Binder design against a Streptomyces DUF4365 domain-containing protein

The target is a DUF4365 domain-containing protein from Streptomyces, with this sequence: MIHDSAGDDFLLTGLPMSASLEEISRHRLGMVVTGAKFHLCNPTLDYDAIDTIIASSQEYEEWYAPSIKVQLKCSASRNVTRLLRNGTISFSLDRASYTKLSNPKRHTPTLLVVLLLPEASDPAEYVQQTEDGLTSPGPLLFSDPSGWRPLPPGQMSGTVSLRPMDLLSPARLQDLMKTFGDGGDW

The starting design is a 65-residue minibinder: DDEEITNIPQFEIDDDDNIFGLFPAFDEDDNLYAYAYTRGSSEPTKYRAEEIADNRYRLVPIEED

Backbone model:
Amino acid sequence: MIHDSAGDDFLLTGLPMSASLEEISRHRLGMVVTGAKFHLCNPTLDYDAIDTIIASSQEYEEWYAPSIKVQLKCSASRNVTRLLRNGTISFSLDRASYTKLSNPKRHTPTLLVVLLLPEASDPAEYVQQTEDGLTSPGPLLFSDPSGWRPLPPGQMSGTVSLRPMDLLSPARLQDLMKTFGDGGDW
Amino acid sequence: DDEEITNIPQFEIDDDDNIFGLFPAFDEDDNLYAYAYTRGSSEPTKYRAEEIADNRYRLVPIEED
Repeated sequence: MIHDSAGDDFLLTGLPMSASLEEISRHRLGMVVTGAKFHLCNPTLDYDAIDTIIASSQEYEEWYAPSIKVQLKCSASRNVTRLLRNGTISFSLDRASYTKLSNPKRHTPTLLVVLLLPEASDPAEYVQQTEDGLTSPGPLLFSDPSGWRPLPPGQMSGTVSLRPMDLLSPARLQDLMKTFGDGGDW
Repeated sequence: DDEEITNIPQFEIDDDDNIFGLFPAFDEDDNLYAYAYTRGSSEPTKYRAEEIADNRYRLVPIEED
């Protein structure tokens, strides 16, 4: 239980902002996954830095019903995400997650997925419902940890380079799943 | 280039372009580009940026010659 003072009434006003962002990111991923005709599975015992699993029910050339493990992050903070001149976004990831996701002994395909949000004071700013439909700002980007550099000893966080072109759209997710399902690498 | 952008370029977007997100990028000659996300596309589109005022830009399609 956490305290509150003049802004601390979250029990009376609903979810705190951080929890709202986590839920929004989960739903954003779920919409993309559903649009790709895949589904999400919630792991029961997943402590290897995996929040959810994207599962296909299709048979591919190498695998039947392959899946992709996902760590899902959401950031509205410029302290965690920094825009670089070369067009990439620098995202800071804690050491525990970085080392677990990038472990070369992983045998299943794994992605880091990050929802980059603008700063806001109210989670309603992230969900705009109009007569034309529902919109939610910010791209859902992905990174393949197999290409990450080893984290130097003693460093408490790792830098992940996100590219705007690595947008996790339904079509892109279908391509990723097919590449793995057919026995290829990303 | 791994240098952080400290003065983030401002882009003017025409509502008819259906653009809902932009990321600036500079090439090795310091020319400004942008990756734009459009409704209905699975990949961003790369544009050149043309300065129209101090730190304000419009998007210019990249033409194939």

All structures and binding changes described here are computed predictions, not laboratory measurements.

The first trial makes the swap R39Y in a binder loop, and predicted binding is stronger. Arg39 only grazes the target's Thr135, whereas the tyrosine packs against it, probably because a ring offers a broader, firmer surface than a flexible charged chain. The binder's Phe20 also gains packing and a backbone hydrogen bond with the target's Gly138, so the benefit may be partly indirect. This design becomes the template, the running best on which further swaps are made.

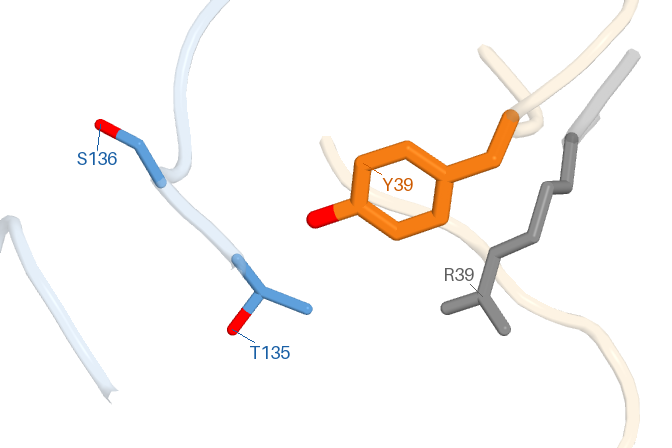
The R39Y swap, with the old side chain in gray, the new one in orange, and the target's Thr135 and Ser136 in blue. In every panel, a dashed line is a polar contact in that particular model; the discussion ignores those that don't recur across predictions.

Trial 2, L22I in the binder's second strand, gives a better predicted binder. Neither leucine nor isoleucine keeps a lasting contact with the target, so the contacts don't explain the gain. Beta-branched residues generally favor strands, and isoleucine may steady this one. The template now carries R39Y and L22I.

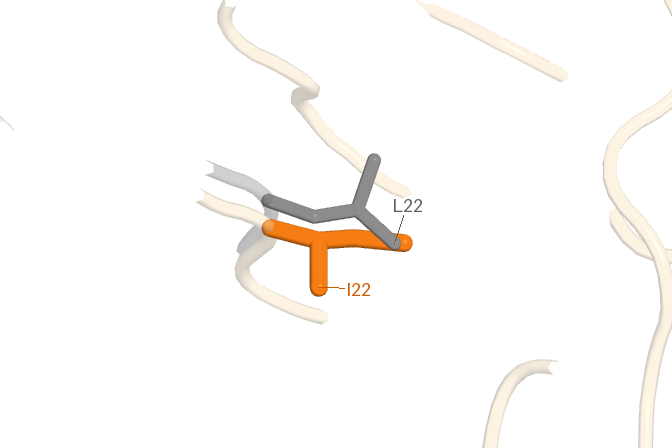
The L22I swap, with no target residue near enough to be drawn.

With P24W, on the same strand, predicted binding is far weaker. Pro24 rests against the target's Leu83, but the tryptophan variant cannot be placed reliably on the target, leaving no new contacts to read. A plausible inference is that the large indole does not fit where the compact proline does.

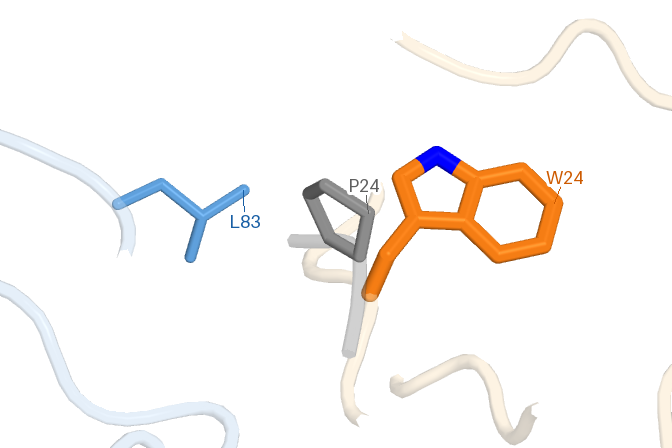
The P24W swap beside the target's Leu83.

Trial 4 moves to the binder's third strand with Y37M, a poorer predicted binder than the template. Tyr37 packs against the target's Pro139, Pro164 and Leu167 and hydrogen bonds to the backbone of Pro164. Methionine still reaches Pro164 and Leu167, but loses Pro139 and the hydrogen bond. The binder's Phe23 picks up contact with the target's Pro164, evidently without making up the difference.

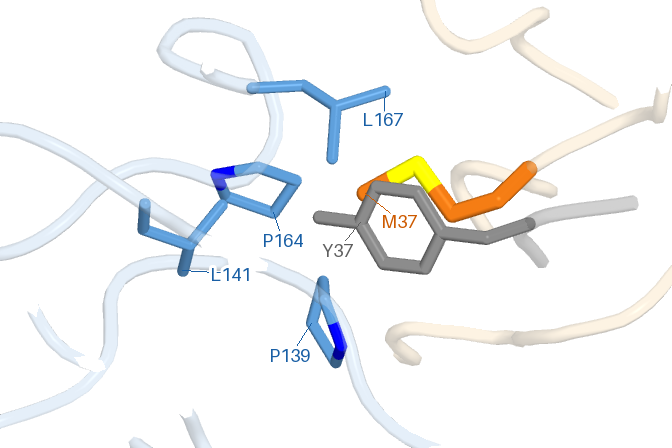
The Y37M swap among the target's Pro139, Leu141, Pro164 and Leu167.

Y37F, at the same position, also weakens predicted binding. Phenylalanine preserves the packing against the target's Pro139, Pro164 and Leu167, but has no hydroxyl to offer the Pro164 backbone. Since that hydroxyl is the only chemical difference, the comparison suggests that the hydrogen bond matters in its own right.

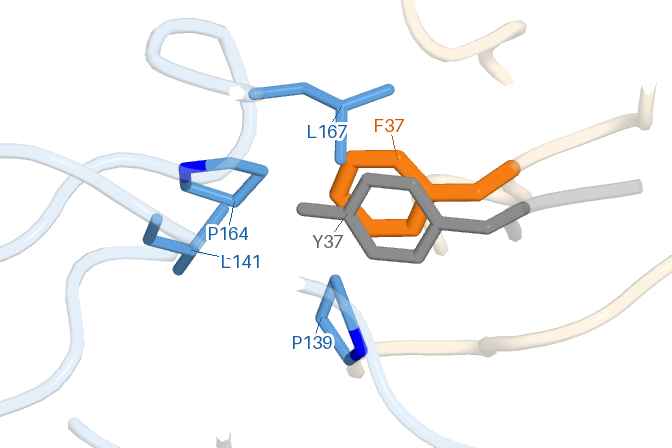
The Y37F swap with the target's Pro139, Leu141, Pro164 and Leu167.

In trial 6, F23P in the second strand makes a much poorer predicted binder. Phe23 sits on a hydrophobic patch formed by the target's Leu83, Ile89, Leu116 and Pro139, and with proline no trustworthy bound arrangement emerges. Proline removes both the aromatic ring and the backbone amide hydrogen, so it could harm the packing, the strand itself, or both.

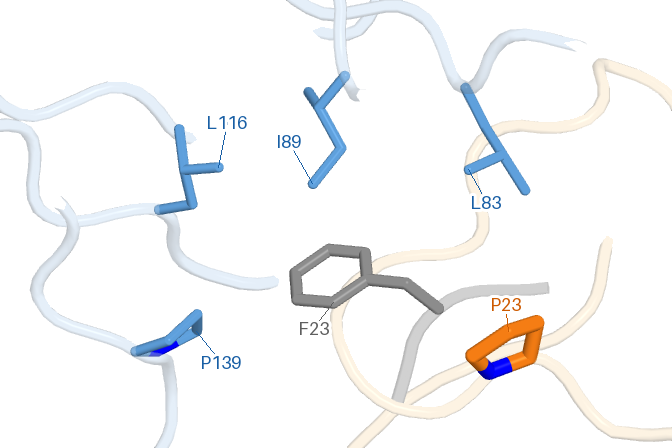
The F23P swap with the target's Leu83, Ile89, Leu116 and Pro139.

Trial 7 puts S42I into a binder loop, and predicted binding is weaker. Ser42 lightly brushes the target's Leu167 and Ser169. Isoleucine instead packs against the target's Ala171 and Arg172, and its backbone hydrogen bonds to Arg172, while the binder's Phe23 gains contact with the target's Pro164. These added contacts don't account for the loss, and they show that touching more of the target need not help.

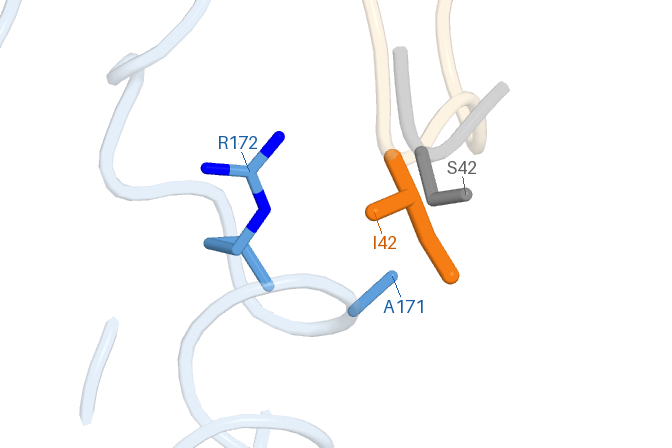
The S42I swap near the target's Ala171 and Arg172, with the old binder laid onto the new pose.

F20P, in the second strand, yields a poorer predicted binder. Phe20 lies along the target's Pro137, Gly138 and Pro139, joined to Gly138 by a hydrogen bond between the backbones. Proline, which cannot donate such a bond, retains only the Pro137 contact. The binder's Tyr39 also loses its packing against the target's Thr135, so this whole edge of the interface seems to loosen.

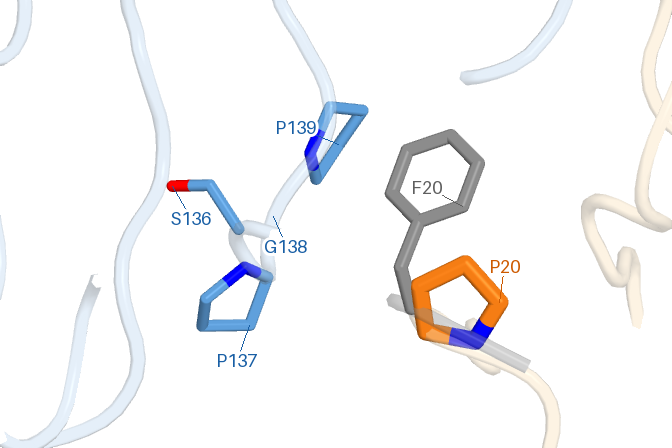
The F20P swap beside the target loop from Ser136 to Pro139.

Trial 9 tries Y37S, and predicted binding is weaker than the template's. Where tyrosine spans the target's Pro139, Pro164 and Leu167, serine hardly reaches Leu167, and its hydroxyl presumably falls short of the Pro164 backbone. The binder's Phe23 gains contact with the target's Leu141 and Pro164, but the binder's Phe20 lets go of the target's Pro137 and Gly138.

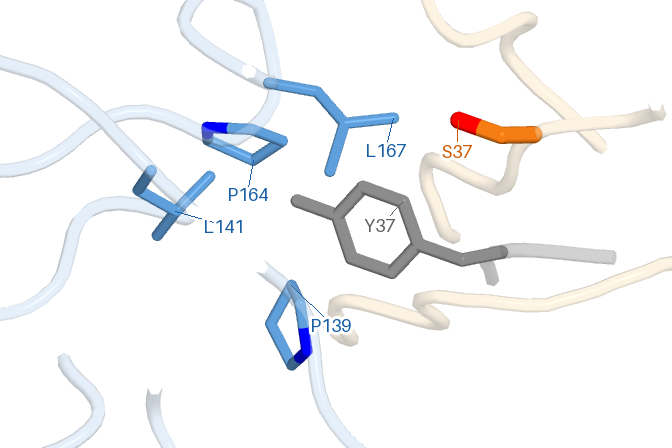
The Y37S swap facing the target's Pro139, Leu141, Pro164 and Leu167.

The Y37H variant is likewise a poorer predicted binder. Histidine keeps the hydrogen bond to the target's Pro164 backbone and packs against Met165 and Leu167, but no longer against Pro139 or Pro164. Elsewhere, the binder's Phe20 loses its hydrogen bond to the target's Gly138 and its contact with Pro139, and the binder's Tyr39 comes off the target's Thr135. Read alongside Y37F, this suggests that position 37 needs the hydrogen bond and the ring packing together.

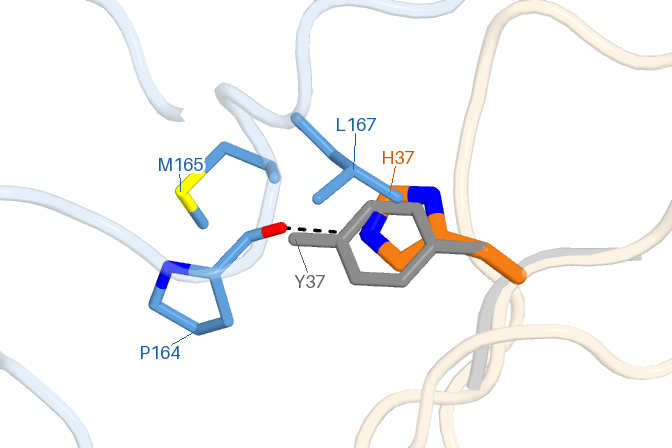
The Y37H swap with the target's Pro164, Met165 and Leu167, the old binder superimposed on the new pose.

In trial 11, A25Y in the second strand leaves predicted binding weaker. Ala25 just skims the target's Arg85, Asn86 and Gly87, while tyrosine packs against Asn86 and Gly87. In exchange, the binder's Asp2 loses a hydrogen bond to the target's Asn86, and the binder's Phe20 loses its bond to the target's Gly138 and its contact with Pro139. The extra bulk may nudge the binder out of its seat.

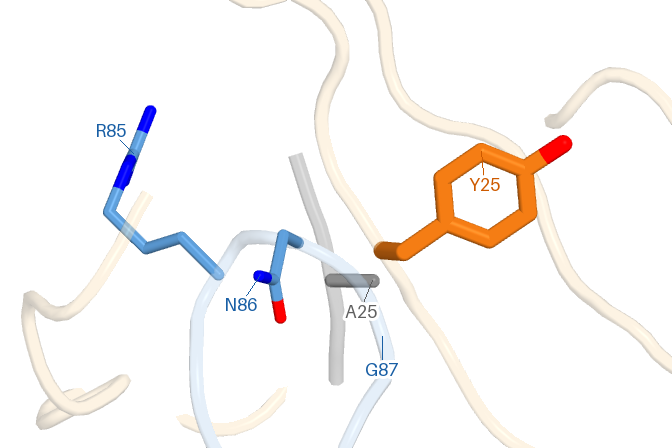
The A25Y swap next to the target's Arg85, Asn86 and Gly87.

One residue along, F26N produces a far poorer predicted binder. Phe26 packs against the target's Arg85, and their backbones share a hydrogen bond. The asparagine variant has no dependable placement on the target. Since asparagine could in principle make the same backbone bond, the likelier loss is the ring, either as a surface for the arginine or as support for the binder's fold.

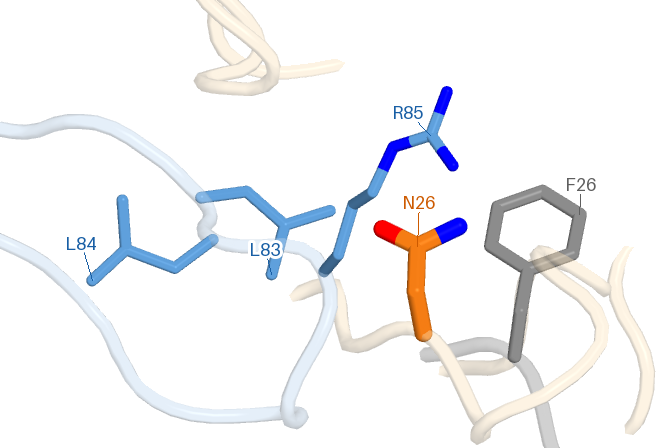
The F26N swap with the target's Leu83, Leu84 and Arg85.

Trial 13 is F20H, and predicted binding is essentially unchanged. Histidine keeps phenylalanine's packing against the target's Pro137 and Gly138 and the bond between backbones at Gly138. It gives up Pro139 but adds a side-chain hydrogen bond to the Gly138 backbone. Set against F20P, this suggests that either ring will serve when the backbone can still pair. The template keeps Phe20.

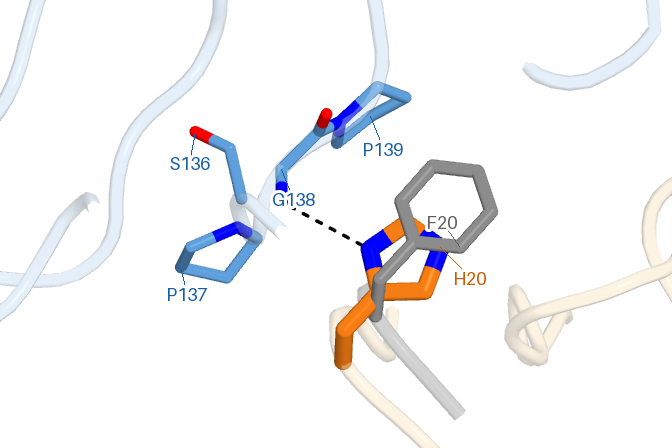
The F20H swap along the target's Ser136, Pro137, Gly138 and Pro139.

With Y39N, predicted binding is weaker. In the current template, Tyr39 reaches from its loop to pack against the target's Thr135 and hydrogen bond to the backbone of Ser136. Asparagine makes only glancing contact with Thr135, much as the original arginine does. Polarity alone appears insufficient here without the reach and flat face of tyrosine.

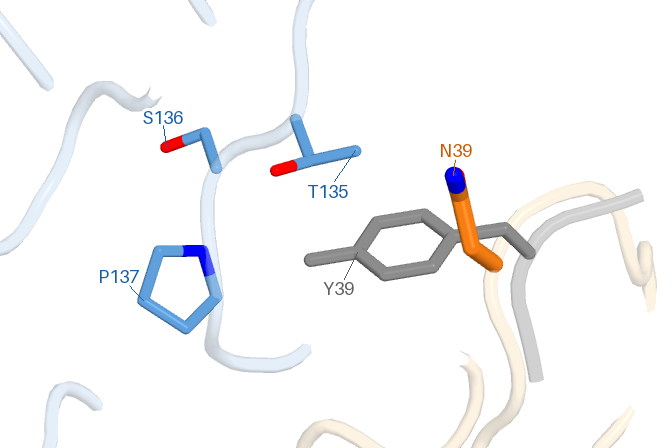
The Y39N swap near the target's Thr135, Ser136 and Pro137.

Trial 15 returns to the second strand with F23I, a better predicted binder. Phe23 contacts the target's Leu83, Ile89, Leu116 and Pro139, whereas isoleucine packs against Ile89 and Pro164. The binder's Phe20 also slips off the target's Pro137. The contacts offer no clear explanation, since Phe23 reaches the target's Pro164 in several poorer predicted binders too. Perhaps a compact, beta-branched side chain suits the strand while remaining hydrophobic enough for the patch. F23I joins the template.

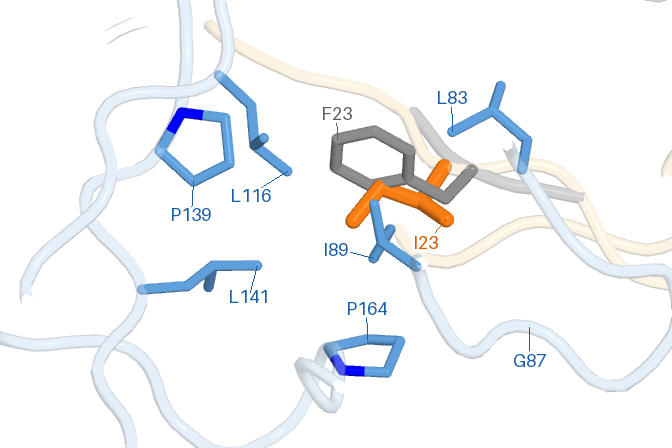
The F23I swap among target residues including Leu83, Ile89, Leu116, Pro139 and Pro164.

I8P, in the binder's N-terminal loop, leaves predicted binding about the same. Ile8 packs against the target's Arg78 and Leu83, and proline keeps only Arg78. The lost contact may be dispensable because the binder's Ile5 and Pro24 also cover that leucine. Ile8 stays in the template.

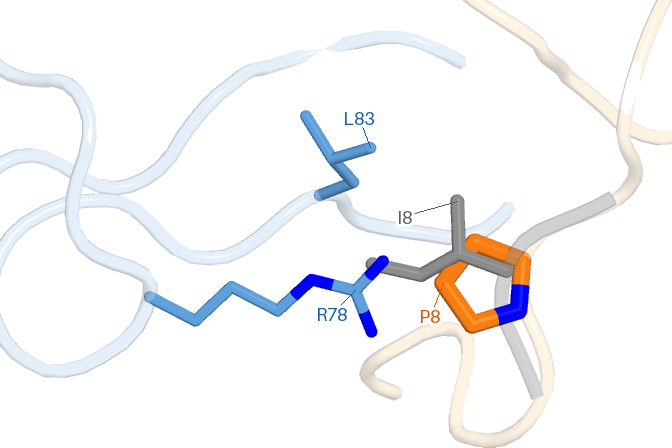
The I8P swap beside the target's Arg78 and Leu83.

In trial 17, D2V near the binder's N terminus makes no appreciable difference to predicted binding. Asp2 packs against the target's Leu84 and Asn86 and hydrogen bonds to the side chain and backbone of Asn86. Valine drops those bonds and packs against the target's Leu84, Arg85 and Asn86. The packing may compensate, or the bonds may be worth little in competition with water. The template retains Asp2.

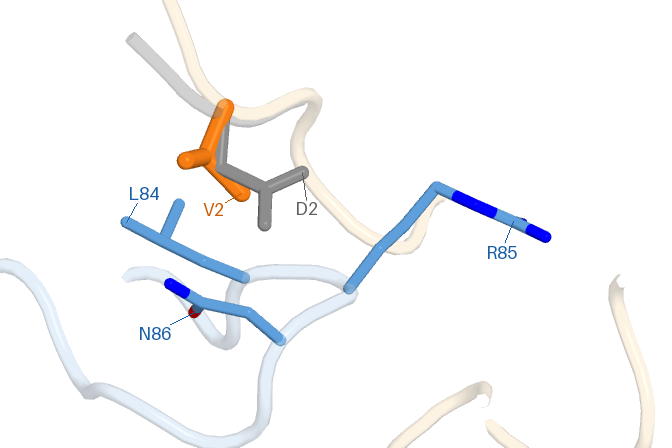
The D2V swap with the target's Leu84, Arg85 and Asn86.

Trial 18 makes D30G in the third strand, and predicted binding holds roughly level. Asp30 forms a salt bridge with the target's Arg85, which glycine scarcely contacts. The binder's Ile23 gains packing against the target's Leu116, while the binder's Asp2 loses contact with the target's Leu84 and a hydrogen bond to Asn86. The salt bridge seems dispensable, though these other shifts blur the comparison. The swap is not carried forward.

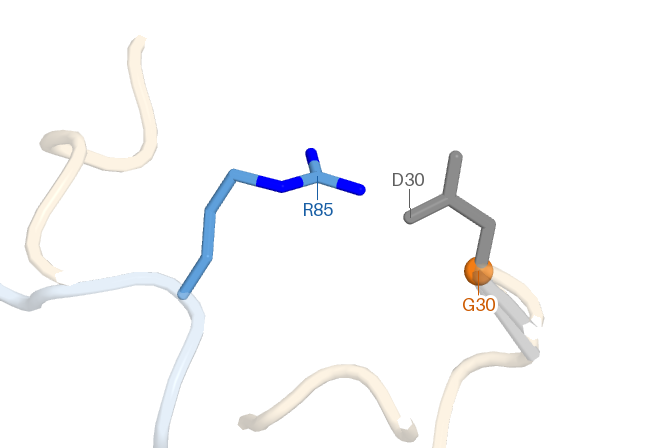
The D30G swap opposite the target's Arg85.

The best design overall carries L22I, F23I and R39Y. It is a far better predicted binder than the starting design, although confidence in its modelled interface is only moderate. Its sequence is: DDEEITNIPQFEIDDDDNIFGIIPAFDEDDNLYAYAYTYGSSEPTKYRAEEIADNRYRLVPIEED

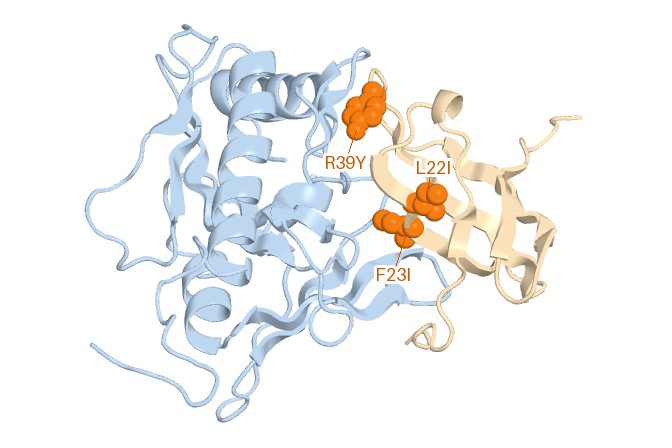
The whole final complex, with the target in pale blue, the binder in pale orange, and the side chains changed by L22I, F23I and R39Y as orange spheres.

The predictions favor a binder that pairs with this target's backbone and covers the nearby hydrophobic surface. Binder residues Glu3, Ile5 and Phe26 make backbone hydrogen bonds along the target's Leu83 to Arg85 stretch, and binder position 20 does so at the target's Gly138, with either phenylalanine or histidine. Tyrosine is preferred at binder positions 37 and 39, apparently because it combines packing with a hydrogen bond to the target's backbone, at Pro164 and Ser136 respectively. Along the binder's second strand, the favored side chains are isoleucine at 22 and 23, compact proline and alanine at 24 and 25, and an aromatic ring at 26.

The predictions disfavor bulky aromatics at binder positions 24 and 25, proline at 20 or 23, asparagine at 26 or 39, isoleucine at 42, and every replacement tried for Tyr37. Binder positions 2, 8 and 30 each tolerate the swap tested, so their side-chain contacts appear to matter less to predicted binding.